# Designing a minibinder for a Toxicofera C-type lectin domain

The target is a C-type lectin domain-containing protein from Toxicofera.

Target sequence: MSQYYSLPHLIPEWLLPHEQSPGISSETCLCTRGFCGKGWVQYMNACYKVEKKPKNWNEAEMACQRYGTHAHLASIHSTEENDFIFHLMGKPLDRLNGEAYWIGGHDTFKEGTFVWTDGSRFDFQSFFPTEPNGLPGEHYLGSWYLQNGHITWNDYPIQMKFPSVCKYYLANGMYRDSTGPKQR

Starting binder sequence: SRRERRRRLERAIRDYEEDIADLEAAKARLAEEAEENGGLSENKRLYFRKLQRKAERAIERLERVRRELREA

Predicted structure:
Amino acid sequence: MSQYYSLPHLIPEWLLPHEQSPGISSETCLCTRGFCGKGWVQYMNACYKVEKKPKNWNEAEMACQRYGTHAHLASIHSTEENDFIFHLMGKPLDRLNGEAYWIGGHDTFKEGTFVWTDGSRFDFQSFFPTEPNGLPGEHYLGSWYLQNGHITWNDYPIQMKFPSVCKYYLANGMYRDSTGPKQR
Amino acid sequence: SRRERRRRLERAIRDYEEDIADLEAAKARLAEEAEENGGLSENKRLYFRKLQRKAERAIERLERVRRELREA
């Protein structure tokens, strides 16, 4: 059996508990806000926020957009980003129980051709080898569990209610308030 | 080559068989939960239907690949 949930080398050091002590769940993630807004966590050049309340895919995307025109359901462009988002959710997901979280991929414009809601290139994928299988009405990507060291994606009907992850990119001037004190 | 094509078809068959086995296991677990609890939540009912449709499609594709291999 694969031990991909417990493989330490698949988890970036900064995502582990501070002391990296097994069995102490009160140890906080080393995830930091960095240059991101209050309530967001930075990874590389982007900011992420967990939306724990389960929503259908449309509601989840709109909830992300309410933070600003640049926030969307997360796009994912690398194994490392995929791993980061999985750990940000803070628990293993179980495919056999239908657990997942929404991400920003969908193929509603053309079956089998996925795009991200934030408009970034669809240059990375993490599907199981027989996925996506092109079922009618299943156009929206959710991420669900570690399999063979990989966090895999699936397409779901829009009506499923899942937690989700919002993302926006850091841009010039977004966190560089050059006018001084924050009351500005 | 004919030999390379046959190998690709054989790999595809194994992949579909594994996927179908996983899908049937997930369906069986949800069916057992439904019996124990007198039903499933709406999310789990939608997921069960999704698993049914995925299994049906995978079986259809498996049969197509098996036919293609026999004709190769």
């Amino acid at each position: 059996m694969s031990q991909y949930y417990s493989l330490p080398h698949l988890i970036p050091e900064w995502l582990l508990p501070h002391e990296q002590s097994p069995g102490i769940s009160s140890e906080t993630c080393l995830c930091t806000r960095g240059f991101c807004g209050k309530g967001w966590v930075q990874y590389m050049n982007a900011c992420y926020k967990v939306e724990k309340k389960p929503k259908n895919w449309n509601e989840a995307e709109m909830a992300c957009q309410r933070y600003g025109t640049h926030a969307h359901l997360a796009s994912i462009h690398s194994t490392e980003e995929n791993d980061f988002i999985f750990h940000l959710m803070g628990k293993p997901l179980d495919r056999l129980n239908g657990e997942a979280y929404w991400i920003g991929g969908h193929d509603t414009f053309k079956e089998g051709t996925f795009v991200w809601t934030d408009g970034s290139r669809f240059d990375f994928q993490s599907f199981f080898p027989t996925e996506p299988n092109g079922l009618p009405g299943e156009h929206y990507l959710g991420s669900w569990y570690l399999q063979n060291g990989h966090i895999t994606w699936n397409d779901y009907p829009i009506q499923m209610k899942f937690p989700s992850v919002c993302k926006y990119y850091l841009a010039n001037g977004m966190y560089r308030d050059s006018t001084g004190p924050k009351q500005r | 080559s004919r030999r390379e094509r046959r190998r690709r078809l054989e790999r595809a068959i194994r992949d579909y068989e594994e996927d179908i086995a996983d899908l049937e296991a997930a369906k069986a677990r949800l069916a057992e939960e439904a019996e124990e609890n007198g039903g499933l939540s709406e999310n789990k009912r939608l997921y069960f239907r999704k698993l049914q449709r995925k299994a049906e499609r995978a079986i259809e594709r498996l049969e197509r690949v098996r036919r293609e291999l026999r004709e190769a």

Every structure and every effect on binding described here is a computational prediction, not a measurement.

## Round 1

With the binder mutation R61→Y, predicted binding is reduced. R61, on the binder's second helix, hydrogen-bonds to the backbone of N133 in a target loop. A stiff tyrosine may be unable to replace that long, flexible donor, although the variant has no reliable pose to confirm this. The starting design remains the parent sequence.

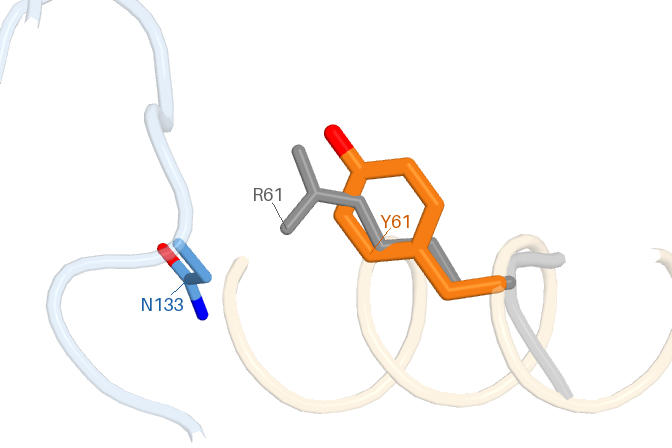
R61→Y overlaid on the parent's pose beside target N133, with the old side chain gray, the new one orange and target residues blue. Only one of the repeated predictions is pictured each time, with dashes for its possible hydrogen bonds; only those that persist from model to model count as bonds in the text.

## Round 2

D19→S + E33→S + R61→Y ranks lower and is dropped. On the first helix, D19 packs against and hydrogen-bonds to target T130, while E33 only grazes target N97. The new pose is uncertain, and since R61→Y is damaging alone, the serines cannot be judged.

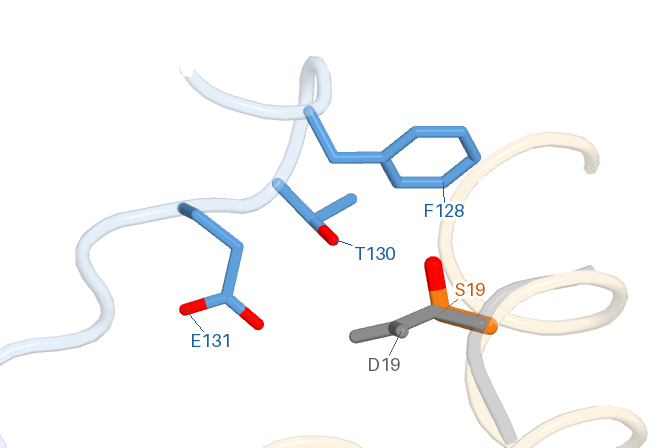
D19→S overlaid on the parent's pose, with target F128, T130 and E131.

## Round 3

D22→L + K50→W improves predicted binding and becomes the parent sequence. W50 gives up the lysine's salt bridges to target E138 and D155, but keeps a hydrogen bond to the D155 backbone and lies against target N154 and Y156. Its indole offers both a broad face and a donor, which plausibly suits this strand. L22, like the aspartate before it, makes only glancing contact. Neither mutation is tested alone.

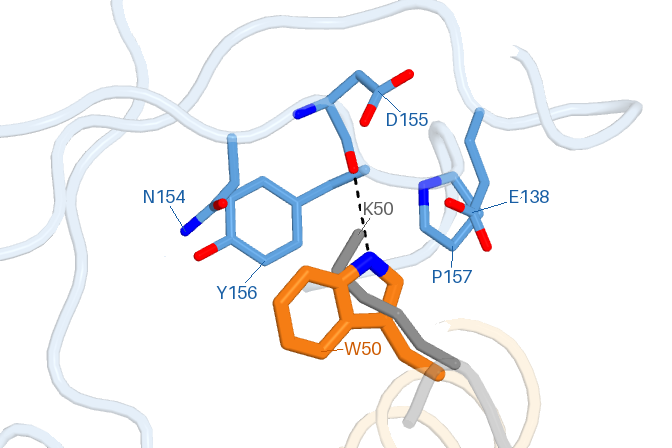
K50→W with target E138, N154, D155, Y156 and P157.

## Round 4

R29→K + N43→Y + K54→L is predicted to be severely damaging. In the parent, R29 pairs with target D94, N43 bonds to the target K161 backbone, and K54 forms salt bridges with target E131, E138 and D155. Leucine would leave that acidic cluster without its central positive charge. This is a likely cause, but the mutations come together and yield no dependable pose.

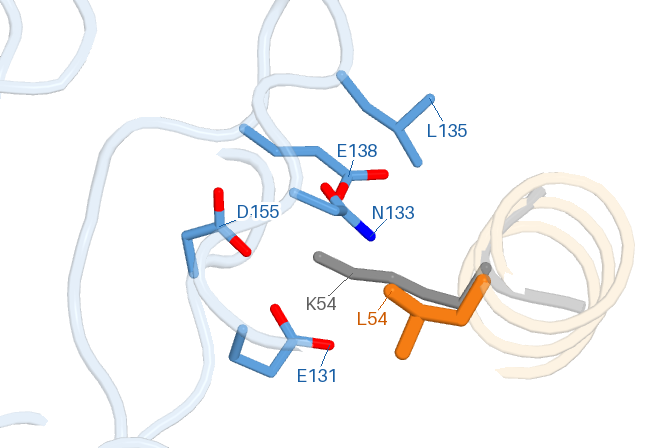
K54→L overlaid on the parent's pose, with target E131, N133, L135, E138 and D155.

## Round 5

Y16→F + A25→G + R61→Y ranks far lower, with no trustworthy placement on the target. Y16 normally rests on target T130, and A25 just brushes target L96. Beyond the already unfavorable R61→Y, phenylalanine removes a hydroxyl and glycine may loosen the first helix, but their shares of the loss are unknown.

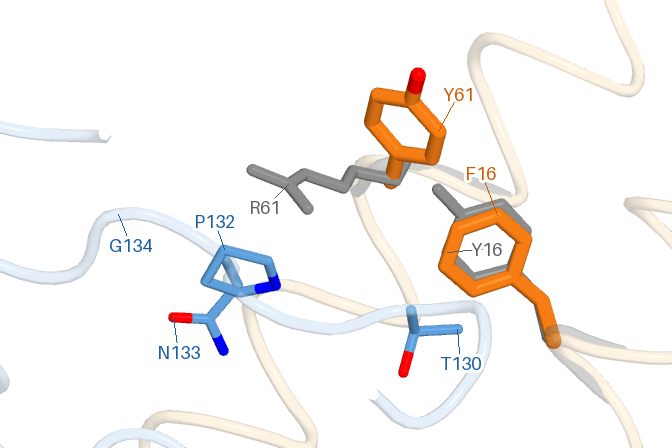
R61→Y and Y16→F overlaid on the parent's pose, with target T130, P132, N133 and G134.

## Round 6

R29→H is predicted to be tolerated, ranking about level with the parent sequence, which is retained. Histidine loses the salt bridge to target D94, stays against L96 and adds a hydrogen bond to N97. Binder K44 also settles against N97. The new contacts appear to offset the lost charge pair.

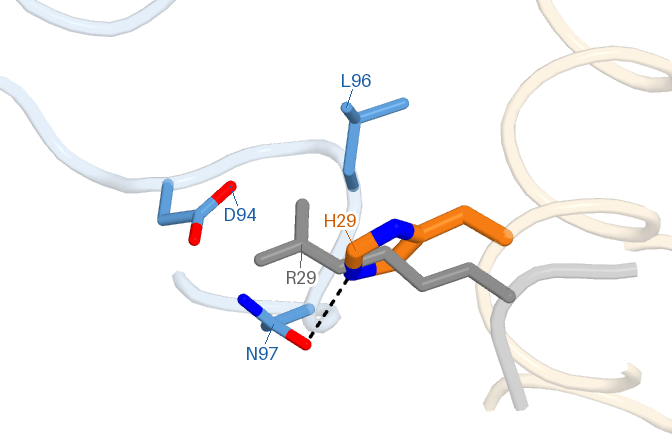
R29→H with target D94, L96 and N97.

## Round 7

Y16→T is predicted to destabilize the complex. Threonine still touches target T130, but the second helix is affected: K54 loses its contacts with target N133 and L135, and R61 trades its N133 backbone bond for packing on T130. The bulky tyrosine may help position the binder along this loop.

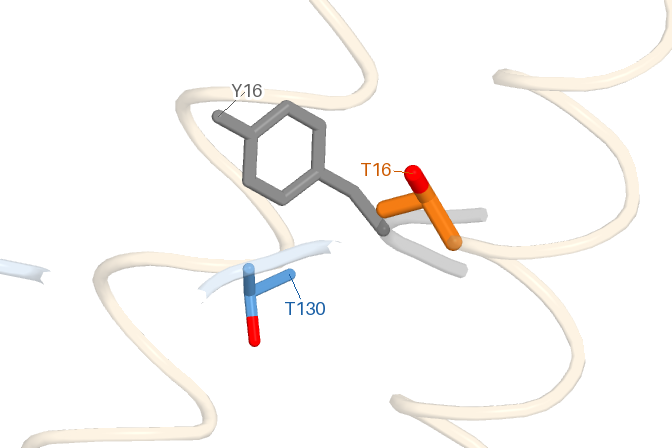
Y16→T beside target T130.

## Round 8

For Y16→E + A26→K + E33→F, predicted binding is sharply reduced. The mutations replace the ring on target T130 with an acid, put a long charged chain where alanine meets target L96, and add bulk near target N97. Either new charge could spoil a packing contact, but no convincing pose emerges to tell.

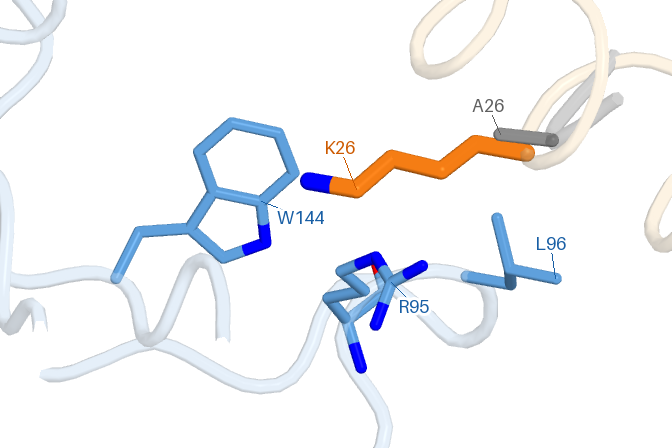
A26→K overlaid on the parent's pose, with target R95, L96 and W144.

## Round 9

N43→D + L46→F + R61→E ranks much lower, and its pose is unresolved. The parent's N43 and R61 hydrogen-bond to the target backbone at K161 and N133, and carboxylates cannot act as donors there. Phenylalanine may also crowd target Q159, where L46 sits. None of these explanations is isolated.

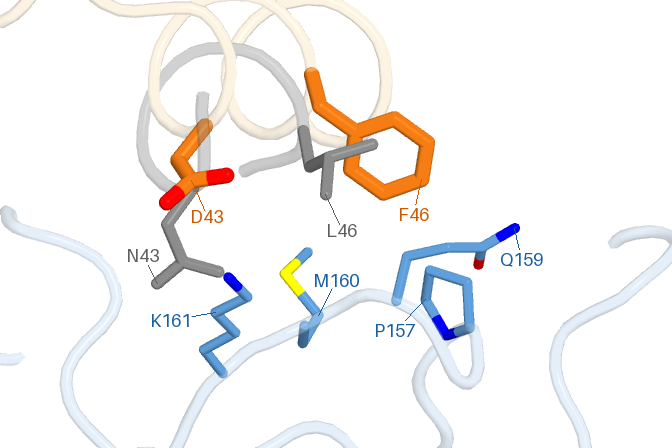
L46→F and N43→D with target P157, Q159, M160 and K161.

## Round 10

L22→W + A25→E + A26→M reduces predicted binding. W22 reaches target R95, W144 and Q147, making more contact than leucine did. However, E25 finds no lasting partner, M26 only skims the target L96 that alanine sat against, and R29 loses its salt bridge to target D94. The added bulk may shift the first helix.

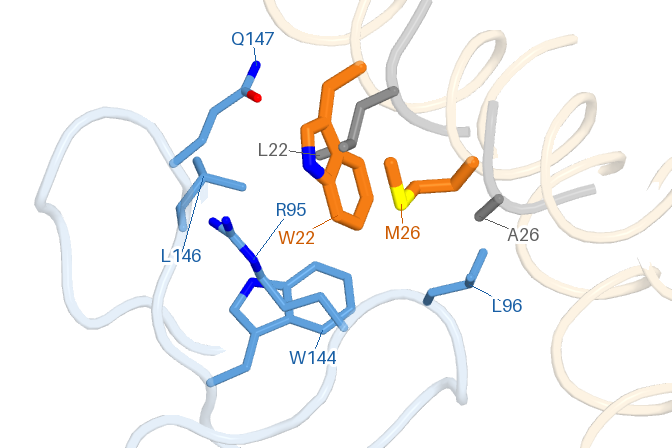
L22→W and A26→M with target R95, L96, W144, L146 and Q147.

## Round 11

D19→N is predicted to be advantageous and is carried forward. Asparagine keeps the contact with target F128 and the hydrogen bond to T130, and adds a bond to E131. Binder K54 gains one to target N154. Removing a negative charge beside the acidic E131 is a plausible reason for the gain.

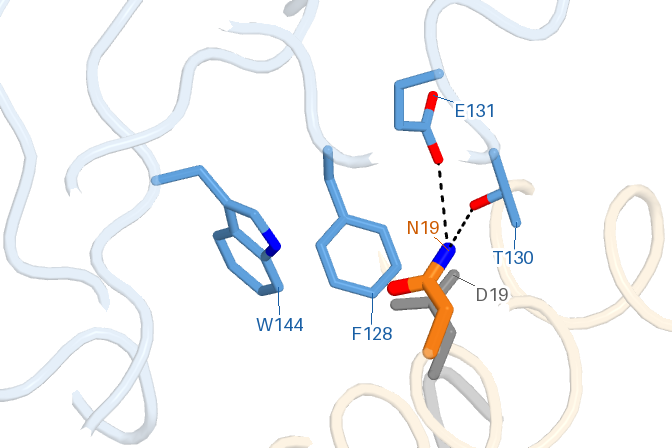
D19→N with target F128, T130, E131 and W144.

## Round 12

L23→Y + N43→Q + A58→Q ranks higher and becomes the new parent sequence. Y23 preserves leucine's packing on target W144 while its hydroxyl bonds to E131 and N154. Q58 reaches target T130 and E131, where alanine had no steady contact, and Q43 maintains the K161 backbone bond. Binder N19 swaps its E131 bond for one to the target P129 backbone. The added polar contacts probably help, though the credit belongs to the set.

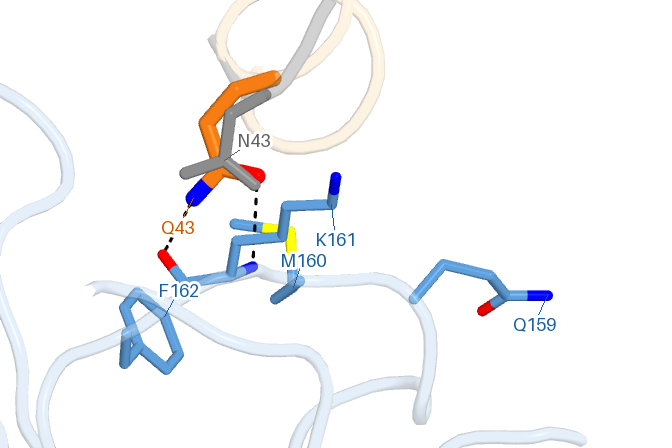
N43→Q with target Q159, M160, K161 and F162.

## Round 13

Y23→G + Q43→F + K44→Q is predicted to destabilize the complex strongly. Glycine gives up the contacts with target E131, N154 and W144. F43 lies against target G98 and F162 but no longer bonds to the K161 backbone, and Q44 loses the lysine's hydrogen bond to target N97. The new packing does not seem to repay these combined losses.

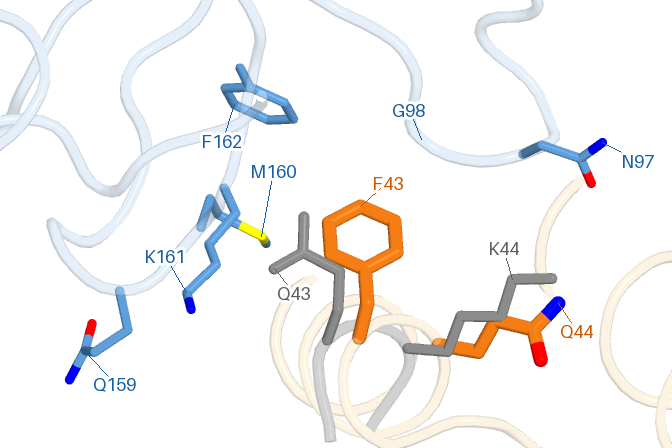
Q43→F and K44→Q with target N97, G98, Q159, M160, K161 and F162.

## Round 14

With N19→I + R29→H + R57→D, predicted binding is improved, and all three are kept. I19 exchanges hydrogen bonds to target P129 and T130 for packing among F128, E131 and W144, a partly aromatic surface suited to a hydrophobic side chain. H29 again trades target D94 for N97. D57 still hydrogen-bonds to target N133 and touches L135, while binder E18 gains contacts with target F128 and Q147. Since R29→H was neutral earlier, positions 19 and 57 are the likelier contributors.

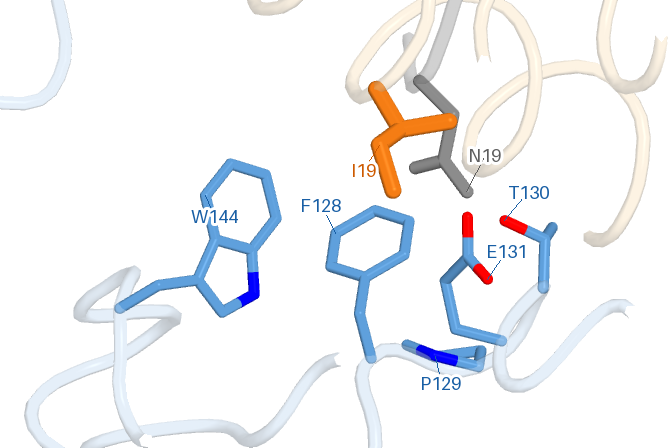
N19→I with target F128, P129, T130, E131 and W144.

## Round 15

L22→F + H29→L + R53→Y ranks lower than the parent sequence. F22 stays on target R95 and W144 but moves from Y145 to L96, and L29 cannot hydrogen-bond to target N97. Y53 abandons the salt bridge with target E138 to rest on L135, and binder W50 and K54 also lose touch with E138. Leaving that acid unpaired may contribute to the drop.

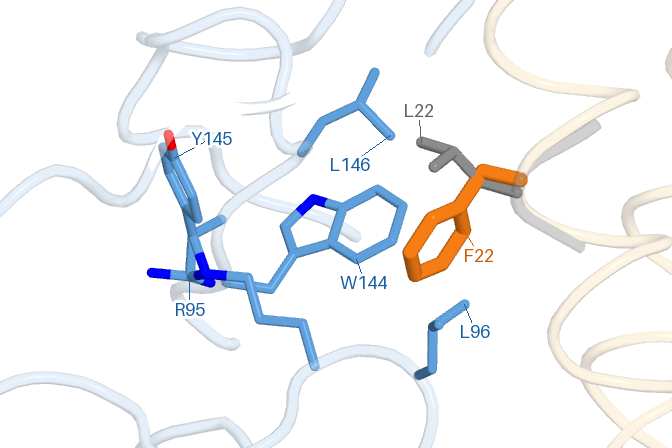
L22→F with target R95, L96, W144, Y145 and L146.

## Round 16

L22→W on its own is predicted to be highly damaging. Tryptophan keeps contact with target R95 and W144, but leaves Y145 for L146 and Q147, and binder E18 loses its hydrogen bond to Q147. These changes hardly explain so large a drop. Still, every variant with an aromatic residue here ranks lower, suggesting that leucine fits the space better.

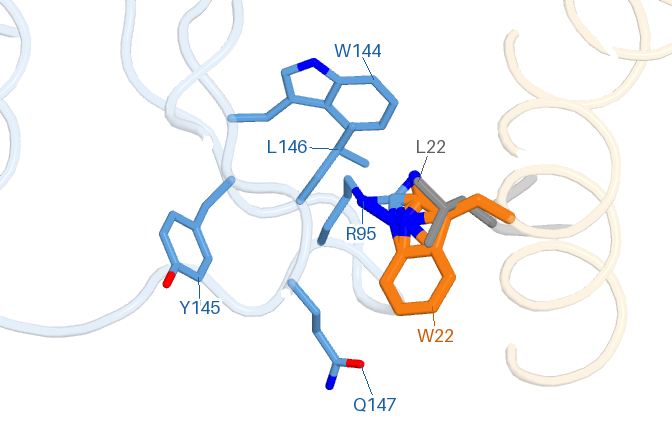
L22→W with target R95, W144, Y145, L146 and Q147.

## The final design

The best design is the parent sequence from round 14, which ranks far above the start and has a confidently predicted interface. It carries D19→I + D22→L + L23→Y + R29→H + N43→Q + K50→W + R57→D + A58→Q.

Final binder sequence: SRRERRRRLERAIRDYEEIIALYEAAKAHLAEEAEENGGLSEQKRLYFRWLQRKAEDQIERLERVRRELREA

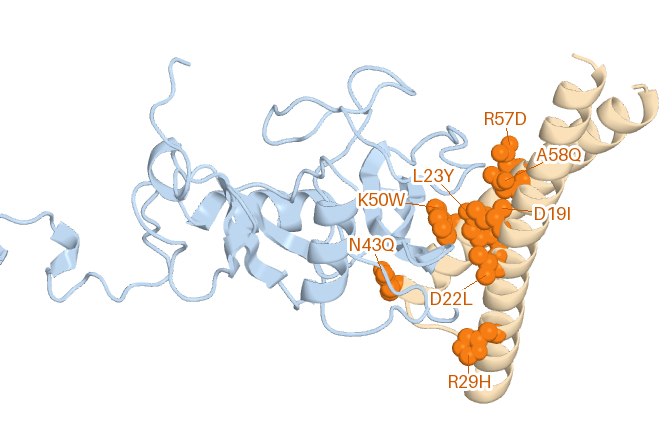
The final complex, with the target pale blue, the binder pale orange and side chains that differ from the start as orange spheres.

## What this target wants from a binder

On the first helix, the predictions favor uncharged side chains around target F128 and W144: isoleucine at 19, leucine at 22, and a tyrosine at 23 that also bonds to target E131 and N154. They keep Y16 on target T130 and a small A26 against target L96, while position 29 accepts arginine or histidine.

On the second helix, the favored design sets W50 against target N154 to P157, with L46 and Y47 packing near target M160. R53 and K54 supply positive charge to the target's acidic cluster of E131, E138 and D155. Polar side chains line the target's loops: Q43 at K161, K44 at N97, Q58 at T130 and E131, and D57 and R61 at N133.

The clearest predicted liabilities, each seen as a single mutation, are tryptophan at 22, threonine at 16, tyrosine at 61 and aspartate rather than asparagine at 19. Combined mutations also argue, less firmly, against enlarging 26, removing the ring at 23, neutralizing 53 or 54, and replacing the amide at 43.